Target, damage-inducible protein DinB: MNHLHRLFAHMAWADDRALKSLHDSRSSVAGAMAIYSHVLGAEHTWLTRITGAKAAMAVWPTLTLEECARVGRENVEAFERIIADATAEQLHGGITYRNSAGDEFTSSLEDILLHVALHGAYHRAQVALMLRSAGETPATTDYIFFTRGAPAATQPPR

Starting minibinder: GPEEEAIAEYAAALFESMQLGMDRAALRRFRRLFRRGEDRELRRAIRAFLAEHEFTREEQDRLIEAFIELLRKEAR

Predicted structure:
């Protein structure tokens, strides 16, 4: 599905730009790092809910910048594989999972994927706000900026 | 320990985000409840907020205490 591929290409690009902004910061970024680490922990958690795998980290993990880079790449690769392999039946099909409180839900694969992308955008806005508050100038992660001409190095292949 | 430091850091990050403009209505409610000494209602309000962020019940309990401590610091 073209819209999901574009959405997750944006997520990959936006996660990288946010990480670079954290890496390049001259101020203390502990709070922004905490929120950014949650973006990656949530991505991983949703991947385990989709695949049935056991979680390797908390939804709110403590990650170094190096760990963030590694986890981010792994998350993007896993989501891209899921999207590439998904049939229309699978996208509309229910995934049954338990949330962090142990309550059971069923959501479509498509809704889970939309949630992951939207959730990332929400928290990247928090990261940017915190960096600006600290006197930094974070890179924009707005979707429309991604569409205007992405460098080949920051845009994943189709 | 390291787990307690992580919880305190997440509480501080969320609290800072609220101060900067995200979820301002929720922060105003926490401040009002804190000033009025409505401890039980304050804890319920904080828990409802945290429930939207996929914390486990155990993490929520710890974060509630961290939020109350941040409100105390703010009031001084």
């Amino acid at each position: 599905m073209n819209h999901l591929h574009r959405l997750f290409a944006h997520m990959a690009w936006a996660d990288d730009r946010a990480l670079k902004s954290l890496h390049d910061s001259r101020s203390s970024v502990a709070g922004a790092m905490a929120i950014y680490s949650h973006v990656l922990g949530a991505e991983h958690t949703w991947l385990t809910r989709i695949t049935g795998a056991k979680a390797a980290m908390a939804v709110w993990p403590t990650l170094t910048l190096e760990e963030c880079a590694r986890v981010g790449r792994e998350n993007v690769e896993a989501f891209e594989r899921i999207i590439a392999d998904a049939t229309a039946e699978q996208l509309h099909g229910g995934i049954t999972y338990r949330n962090s409180a142990g309550d059971e839900f069923t959501s479509s694969l498509e809704d889970i994927l939309l949630h992951v992308a939207l959730h990332g955008a929400y928290h990247r806005a928090q990261v940017a706000l915190m960096l600006r508050s600290a006197g930094e100038t974070p890179a924009t992660t707005d979707y429309i900026f991604f569409t205007r001409g992405a460098p080949a190095a920051t845009q994943p292949p189709r | 320990g390291p787990e307690e430091e992580a919880i305190a850091e997440y509480a501080a990050a969320l609290f800072e985000s609220m101060q900067l403009g995200m979820d301002r209505a929720a922060l105003r409610r926490f401040r009002r409840l804190f000033r009025r000494g409505e401890d039980r209602e304050l804890r319920r309000a904080i828990r409802a907020f945290l429930a939207e962020h996929e914390f486990t019940r155990e993490e929520q309990d710890r974060l509630i205490e961290a939020f109350i401590e941040l409100l105390r610091k703010e009031a001084r």

All structures and mutation effects here are computed predictions, not measurements.

## Trial 1

Q: Is the binder mutation A13→G a good or bad idea for predicted binding?

A: A bad idea; predicted binding drops. In helix 1, A13 rests against target G31 and I35. The glycine variant has no reliable pose, perhaps because removing the methyl group costs both packing and helix stability. The starting design remains the current lead.

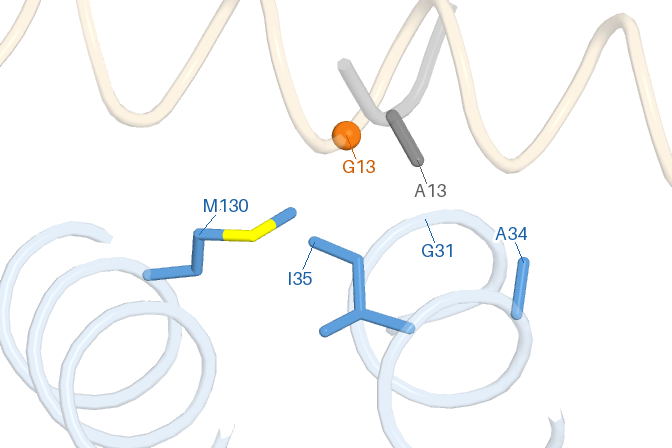
A13→G near target G31 and I35, with the old side chain gray, the new orange and target residues blue. Only one of the repeated predictions is pictured each time, with dashes for its possible hydrogen bonds; the discussion ignores those that don't recur across predictions.

## Trial 2

Q: Which bin fits E9→I/Y10→T/E54→D: predicted stronger binder, weaker binder or no change?

A: Predicted stronger binder, and it becomes the current lead. In helix 1, I9 still meets target A30, while T10 keeps target W60 but loses A34 and a hydrogen bond to the P61 backbone. Loop residue D54 retains the salt bridge to target R49 and hydrogen bonds with S100, and adds contact with V59. The shorter acid may fit better, but no mutation can be credited alone.

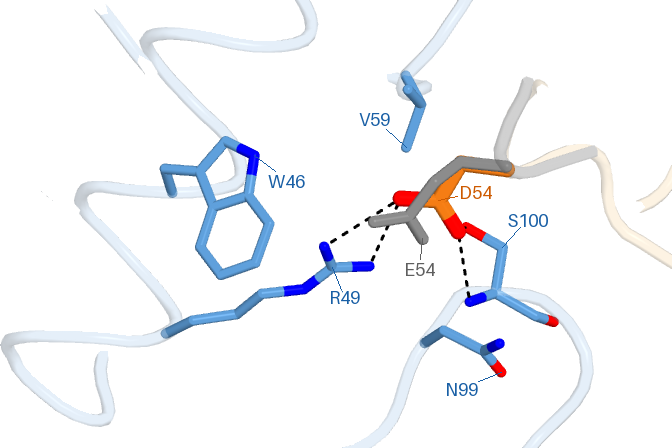
E54→D near target R49, V59 and S100.

## Trial 3

Q: Does E16→N/D54→F/F55→Y make the modelled association less stable?

A: Yes, far less stable in the prediction. Binder E16 lay against target M130, D54 paired with target R49, and F55 leaned on target W60. The variant cannot be placed reliably. Losing the charge at 54 is a plausible cause.

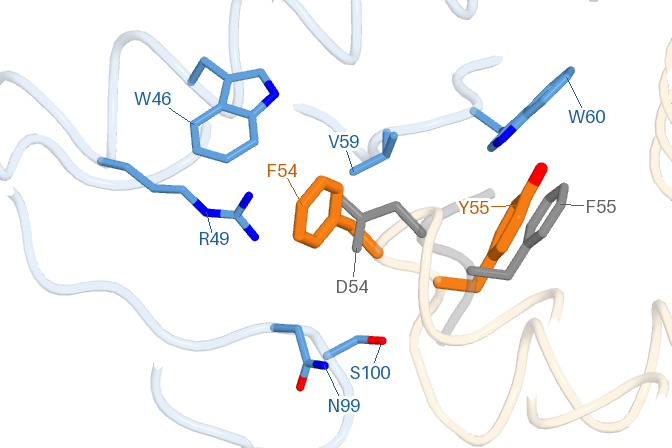
D54→F/F55→Y near target R49, W60 and S100.

## Trial 4

Q: With E74→D, is the binder expected to become less sticky toward the target?

A: No, it is predicted to be stickier, and this becomes the current lead. Neither acid at this helix 4 position makes a lasting target contact, so the contacts do not explain the gain.

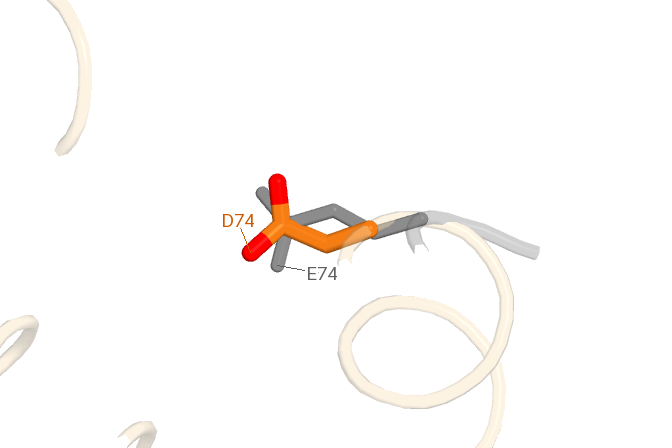
E74→D, with no target residue close enough to draw.

## Trial 5

Q: Does I9→L/S17→I/H53→Q favour or disfavour predicted binding?

A: It disfavours it. Binder I17 trades a hydrogen bond to target Q126 for packing against Q126 and M130. Binder L9 only grazes target A30 and A34, while Q53, in helix 3, preserves the hold on target W60. Elsewhere, binder L14 gains target W60 and binder M22 loses target L129. The losses may outweigh the new packing.

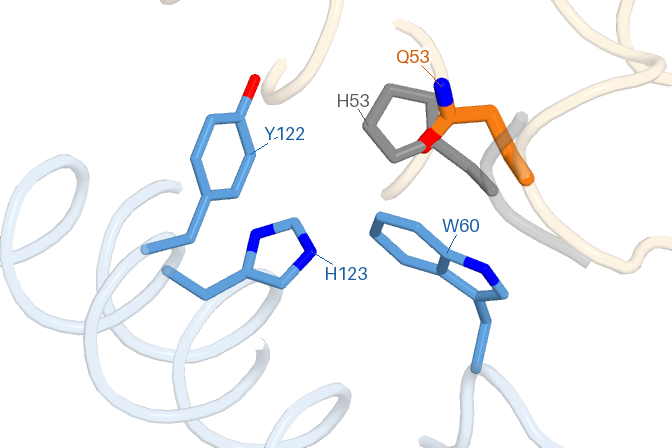
H53→Q near target W60, Y122 and H123.

## Trial 6

Q: I9→L/H53→Y/D54→E: good idea or bad idea?

A: Bad idea; predicted binding drops sharply. Binder L9 adds target A34 and binder Y53 adds target H123, while E54 keeps its bonds to target R49 and S100 but loses V59. This fits a preference for aspartate at 54 without proving it. Extra contacts do not guarantee improvement.

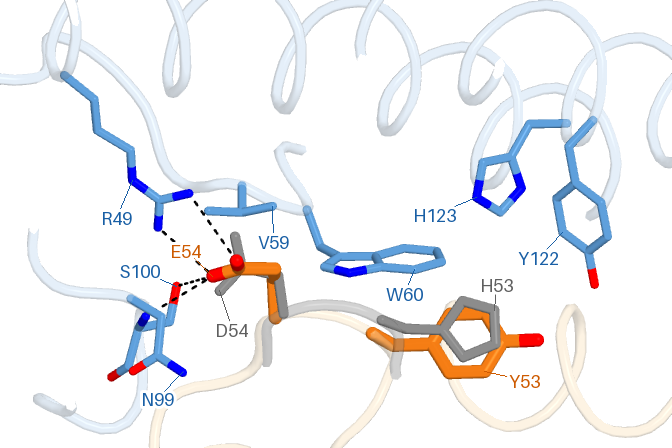
H53→Y/D54→E near target R49, V59, W60 and H123.

## Trial 7

Q: Is T10→L/L20→I/F55→M predicted to be a stronger binder, a weaker one or unchanged?

A: Much weaker, by prediction. Binder positions 10 and 55 still touch target W60, and position 20, in helix 1, still meets target L129, M130 and S133. The partners are unchanged and leave the drop unexplained, though side-chain shape may matter.

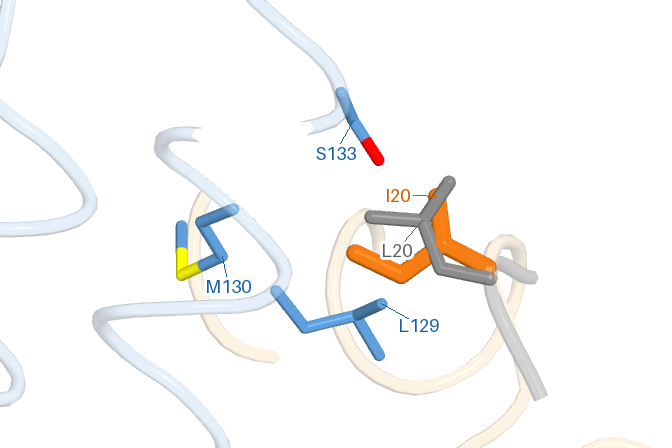
L20→I near target L129, M130 and S133.

## Trial 8

Q: Does T10→S/F55→P/R57→Q destabilise the modelled complex?

A: Yes, predicted stability falls steeply. Binder T10 and F55 rested on target W60, and R57, in helix 4, on target A101. No dependable pose remains. Proline removes an aromatic ring and restricts the loop backbone, which could be responsible, as could the other mutations.

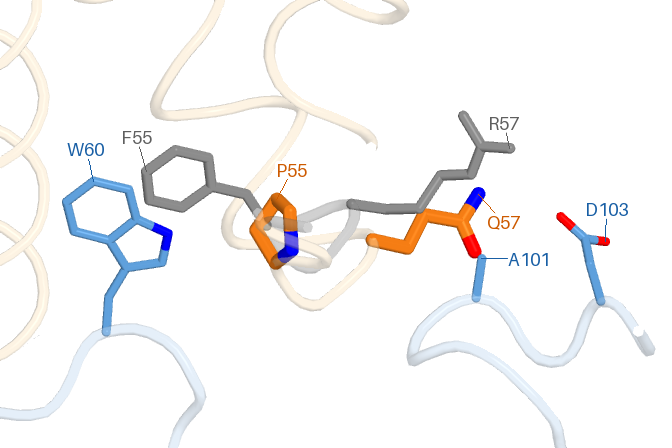
F55→P/R57→Q near target W60, A101 and D103.

## Trial 9

Q: Does L14→R/E16→L/D23→E/D54→H leave the binder less sticky in the prediction?

A: Yes, it is predicted to be far less sticky. Binder L14 and E16 had only light contacts, while D23 bonded to target Y122 and D54 to target R49 and S100. The new contacts are uncertain. Likely liabilities are the lost acid at 54 and a charged R14 beside hydrophobic target I35 and W60.

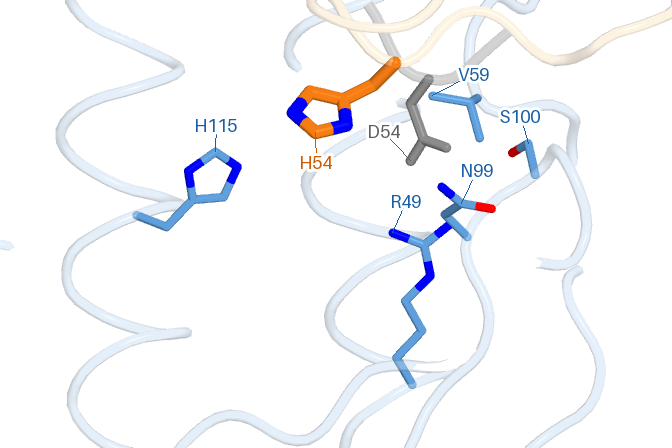
D54→H laid onto the earlier design's pose, near target R49, V59 and S100.

## Trial 10

Q: Is computed binding favoured or disfavoured by T10→K/E16→Y/S17→I/E52→D?

A: Strongly disfavoured. Binder K10 adds a hydrogen bond to the target W60 backbone, and Y16 settles against target M130 and S133. Binder I17 contacts target I35, Q126 and M130 but gives up serine's hydrogen bond, and position 52 stays uninvolved. Binder L20 loses target M130. The bulkier side chains may crowd helix 1, though the contacts reveal no clear cause.

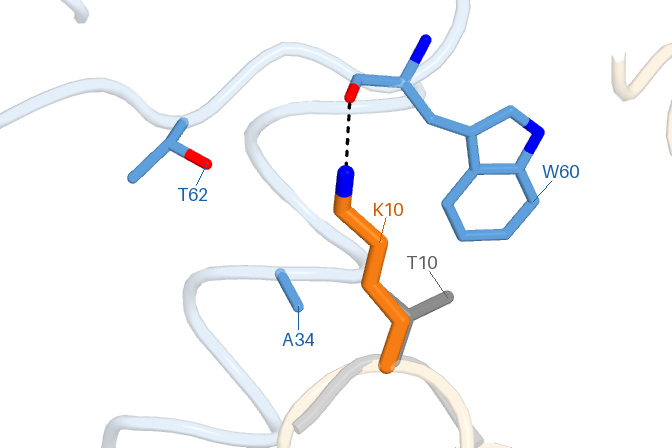
T10→K near target A34, W60 and T62.

## Trial 11

Q: Is T10→P/L14→I/L20→I/M22→T a good idea or a bad one?

A: A bad one; expected binding falls a long way. Binder P10 only brushes target W60, I20 loses target S133, and I9 loses target A30. Loop residue M22 covered target Y122, Q126 and L129, whereas threonine scarcely reaches the last two. Binder I14 and T56 gain target W60 and S100 respectively, apparently without compensating. Proline may also distort helix 1.

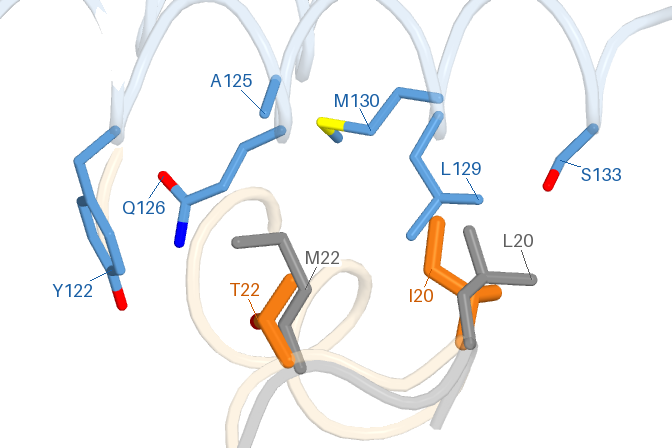
L20→I/M22→T near target Y122, Q126, L129 and S133.

## Trial 12

Q: Where does D23→E belong: stronger, weaker or unchanged predicted binding?

A: About unchanged, so the current lead stays. Either acid in this loop hydrogen-bonds to target Y122, suggesting room for the extra length. Binder S17 also gains packing against target Q126, without evident benefit.

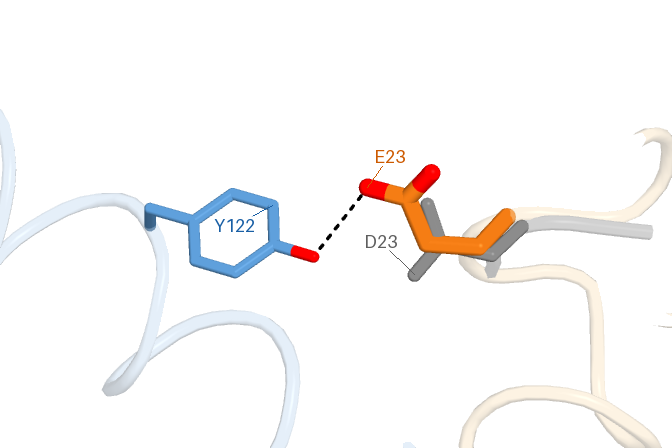
D23→E near target Y122.

## Trial 13

Q: Does L14→V/E16→Q/D54→N make the computed association less stable?

A: Yes, the prediction is much less stable. Binder L14 and E16 only skimmed the target, whereas D54 formed the salt bridge to target R49. Asparagine is similar in size but neutral, so charge is a reasonable suspect, although there is no trustworthy pose to inspect.

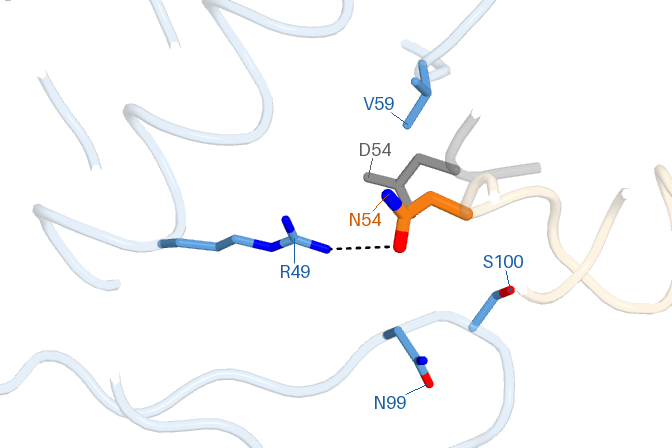
D54→N near target R49, V59 and S100.

## Trial 14

Q: Would A13→L/E16→D/L20→V be expected to make the binder less sticky?

A: Yes, far less sticky as modelled. Binder A13 sat against target G31 and I35, E16 made glancing contacts, and L20 spanned target L129, M130 and S133. The variant's placement is unresolved. Leucine may be too large at 13 and valine too short at 20, and aspartate generally suits helices poorly.

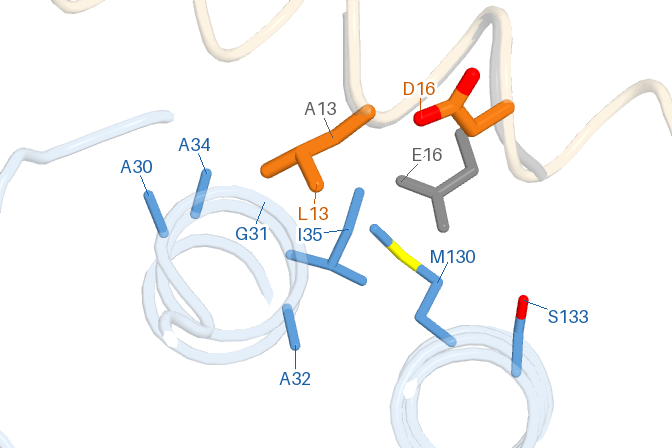
A13→L/E16→D laid onto the earlier design's pose, near target G31, I35 and M130.

## Trial 15

Q: Does E16→K favour modelled binding or disfavour it?

A: Neither, it seems, and the current lead stays. Binder E16 grazed target M130 and S133; lysine grazes only S133. Target M130 gains binder A13 and loses binder L20. Tolerance of a charge reversal suggests that charge matters little here.

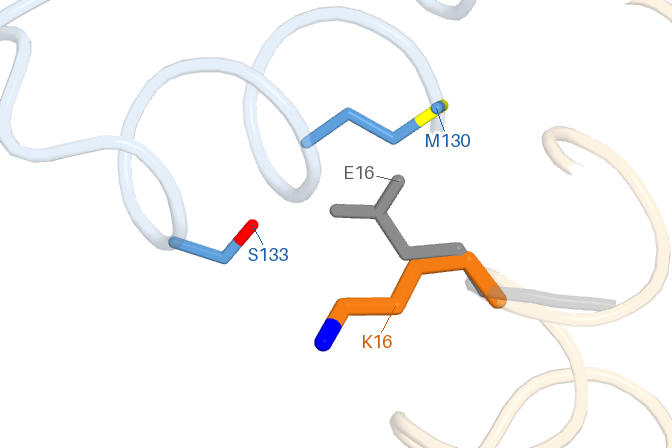
E16→K near target M130 and S133.

## Trial 16

Q: How about D54→K, good idea or bad?

A: Bad; predicted binding plunges. Aspartate paired with target R49, touched V59 and hydrogen-bonded with S100, whereas lysine yields no credible pose. This single mutation shows that position 54 matters, probably because a long, positive side chain replaces attraction to target R49 with repulsion.

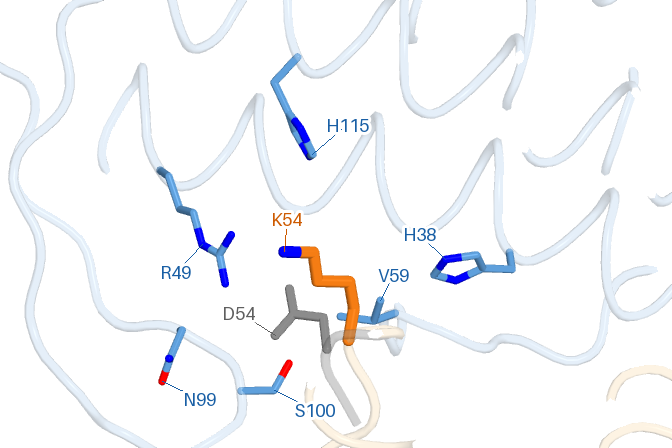
D54→K near target R49, V59 and S100.

## Trial 17

Q: Should L20→I/H53→F/F55→R be filed under stronger, weaker or unchanged predicted binding?

A: Far weaker predicted binding. Binder L20 lay on target L129, M130 and S133, while binder H53 and F55 both held target W60. The new arrangement is uncertain. Arginine may replace the ring at 55 poorly, but L20→I also appears in trials 7 and 11, so the cause stays open.

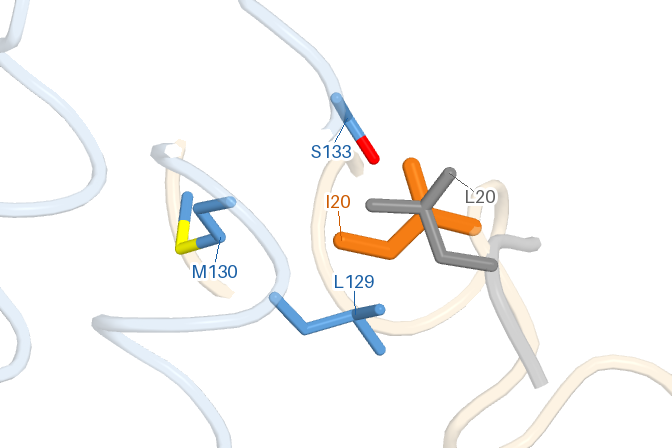
L20→I near target L129, M130 and S133.

## Trial 18

Q: Does G1→S/E16→K/S17→T/D23→E make the predicted association less stable?

A: No, it is predicted to be more stable, and this becomes the current lead. Binder T17 exchanges the hydrogen bond to target Q126 for packing against Q126 and M130. Target M130 also gains binder K16 and A13 while losing L20, and binder L14 settles onto target W60. Binder E23 keeps its bond to target Y122, and S1 has no lasting contact. Since E16→K and D23→E each changed little alone, threonine's added methyl is a plausible contributor, though never tested separately.

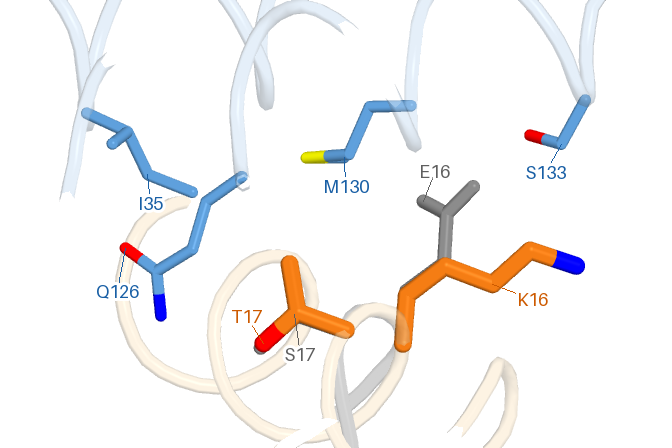
E16→K/S17→T near target I35, Q126, M130 and S133.

## Trial 19

Q: With A8→R/D39→E/E52→D, does the modelled binder become less sticky?

A: No, it is predicted to be about equally sticky, so the current lead stays. Position 8 in helix 1 and positions 39 and 52 in helix 3 make no persistent target contact before or after. Binder M22 picks up target A125, to no clear effect.

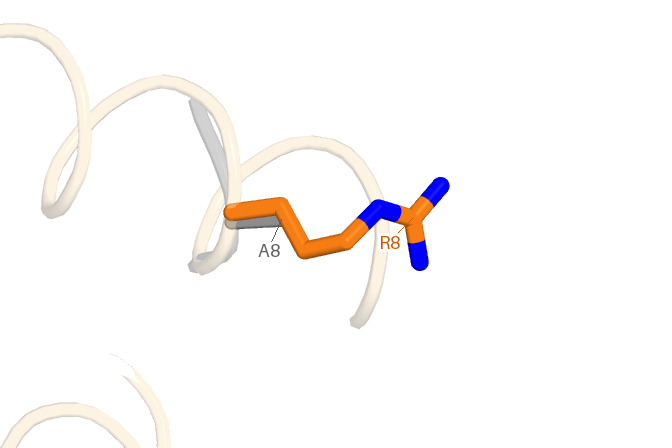
A8→R, with no target residue close enough to draw.

## What the predictions favour

The best design, from trial 18, is predicted to bind far better than the start. It carries G1→S/E9→I/Y10→T/E16→K/S17→T/D23→E/E54→D/E74→D.

Final sequence: SPEEEAIAITAAALFKTMQLGMERAALRRFRRLFRRGEDRELRRAIRAFLAEHDFTREEQDRLIEAFIELLRKDAR

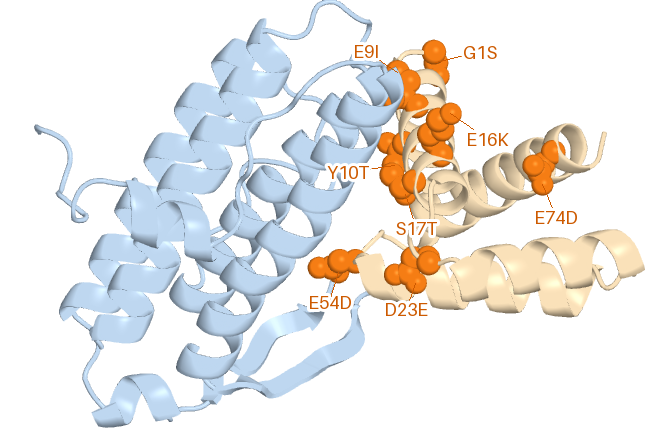
The final complex, with the target pale blue, the binder pale orange and side chains that differ from the start as orange spheres.

The predictions favour an acid at binder position 54, probably aspartate, facing target R49 and S100, and alanine at 13 against target G31 and I35. Single mutations show that both positions matter.

Evidence from combined mutations is less direct. It favours surrounding target W60 with binder T10, hydrophobic L14 and the rings of H53 and F55, and covering the target helix from Y122 to S133 with compact T17 and hydrophobic L20 and M22. In the best design, binder I9 also meets target A30, and binder R57 bonds to the target A101 backbone and pairs with D103. Either acid serves at 23 opposite target Y122, and position 16 accepts glutamate or lysine.

The predictions argue most directly against lysine at 54 and glycine at 13. More tentatively, they discourage other non-acidic residues at 54, bulk at 13, isoleucine at 17, proline at 10, and replacing L20 or F55.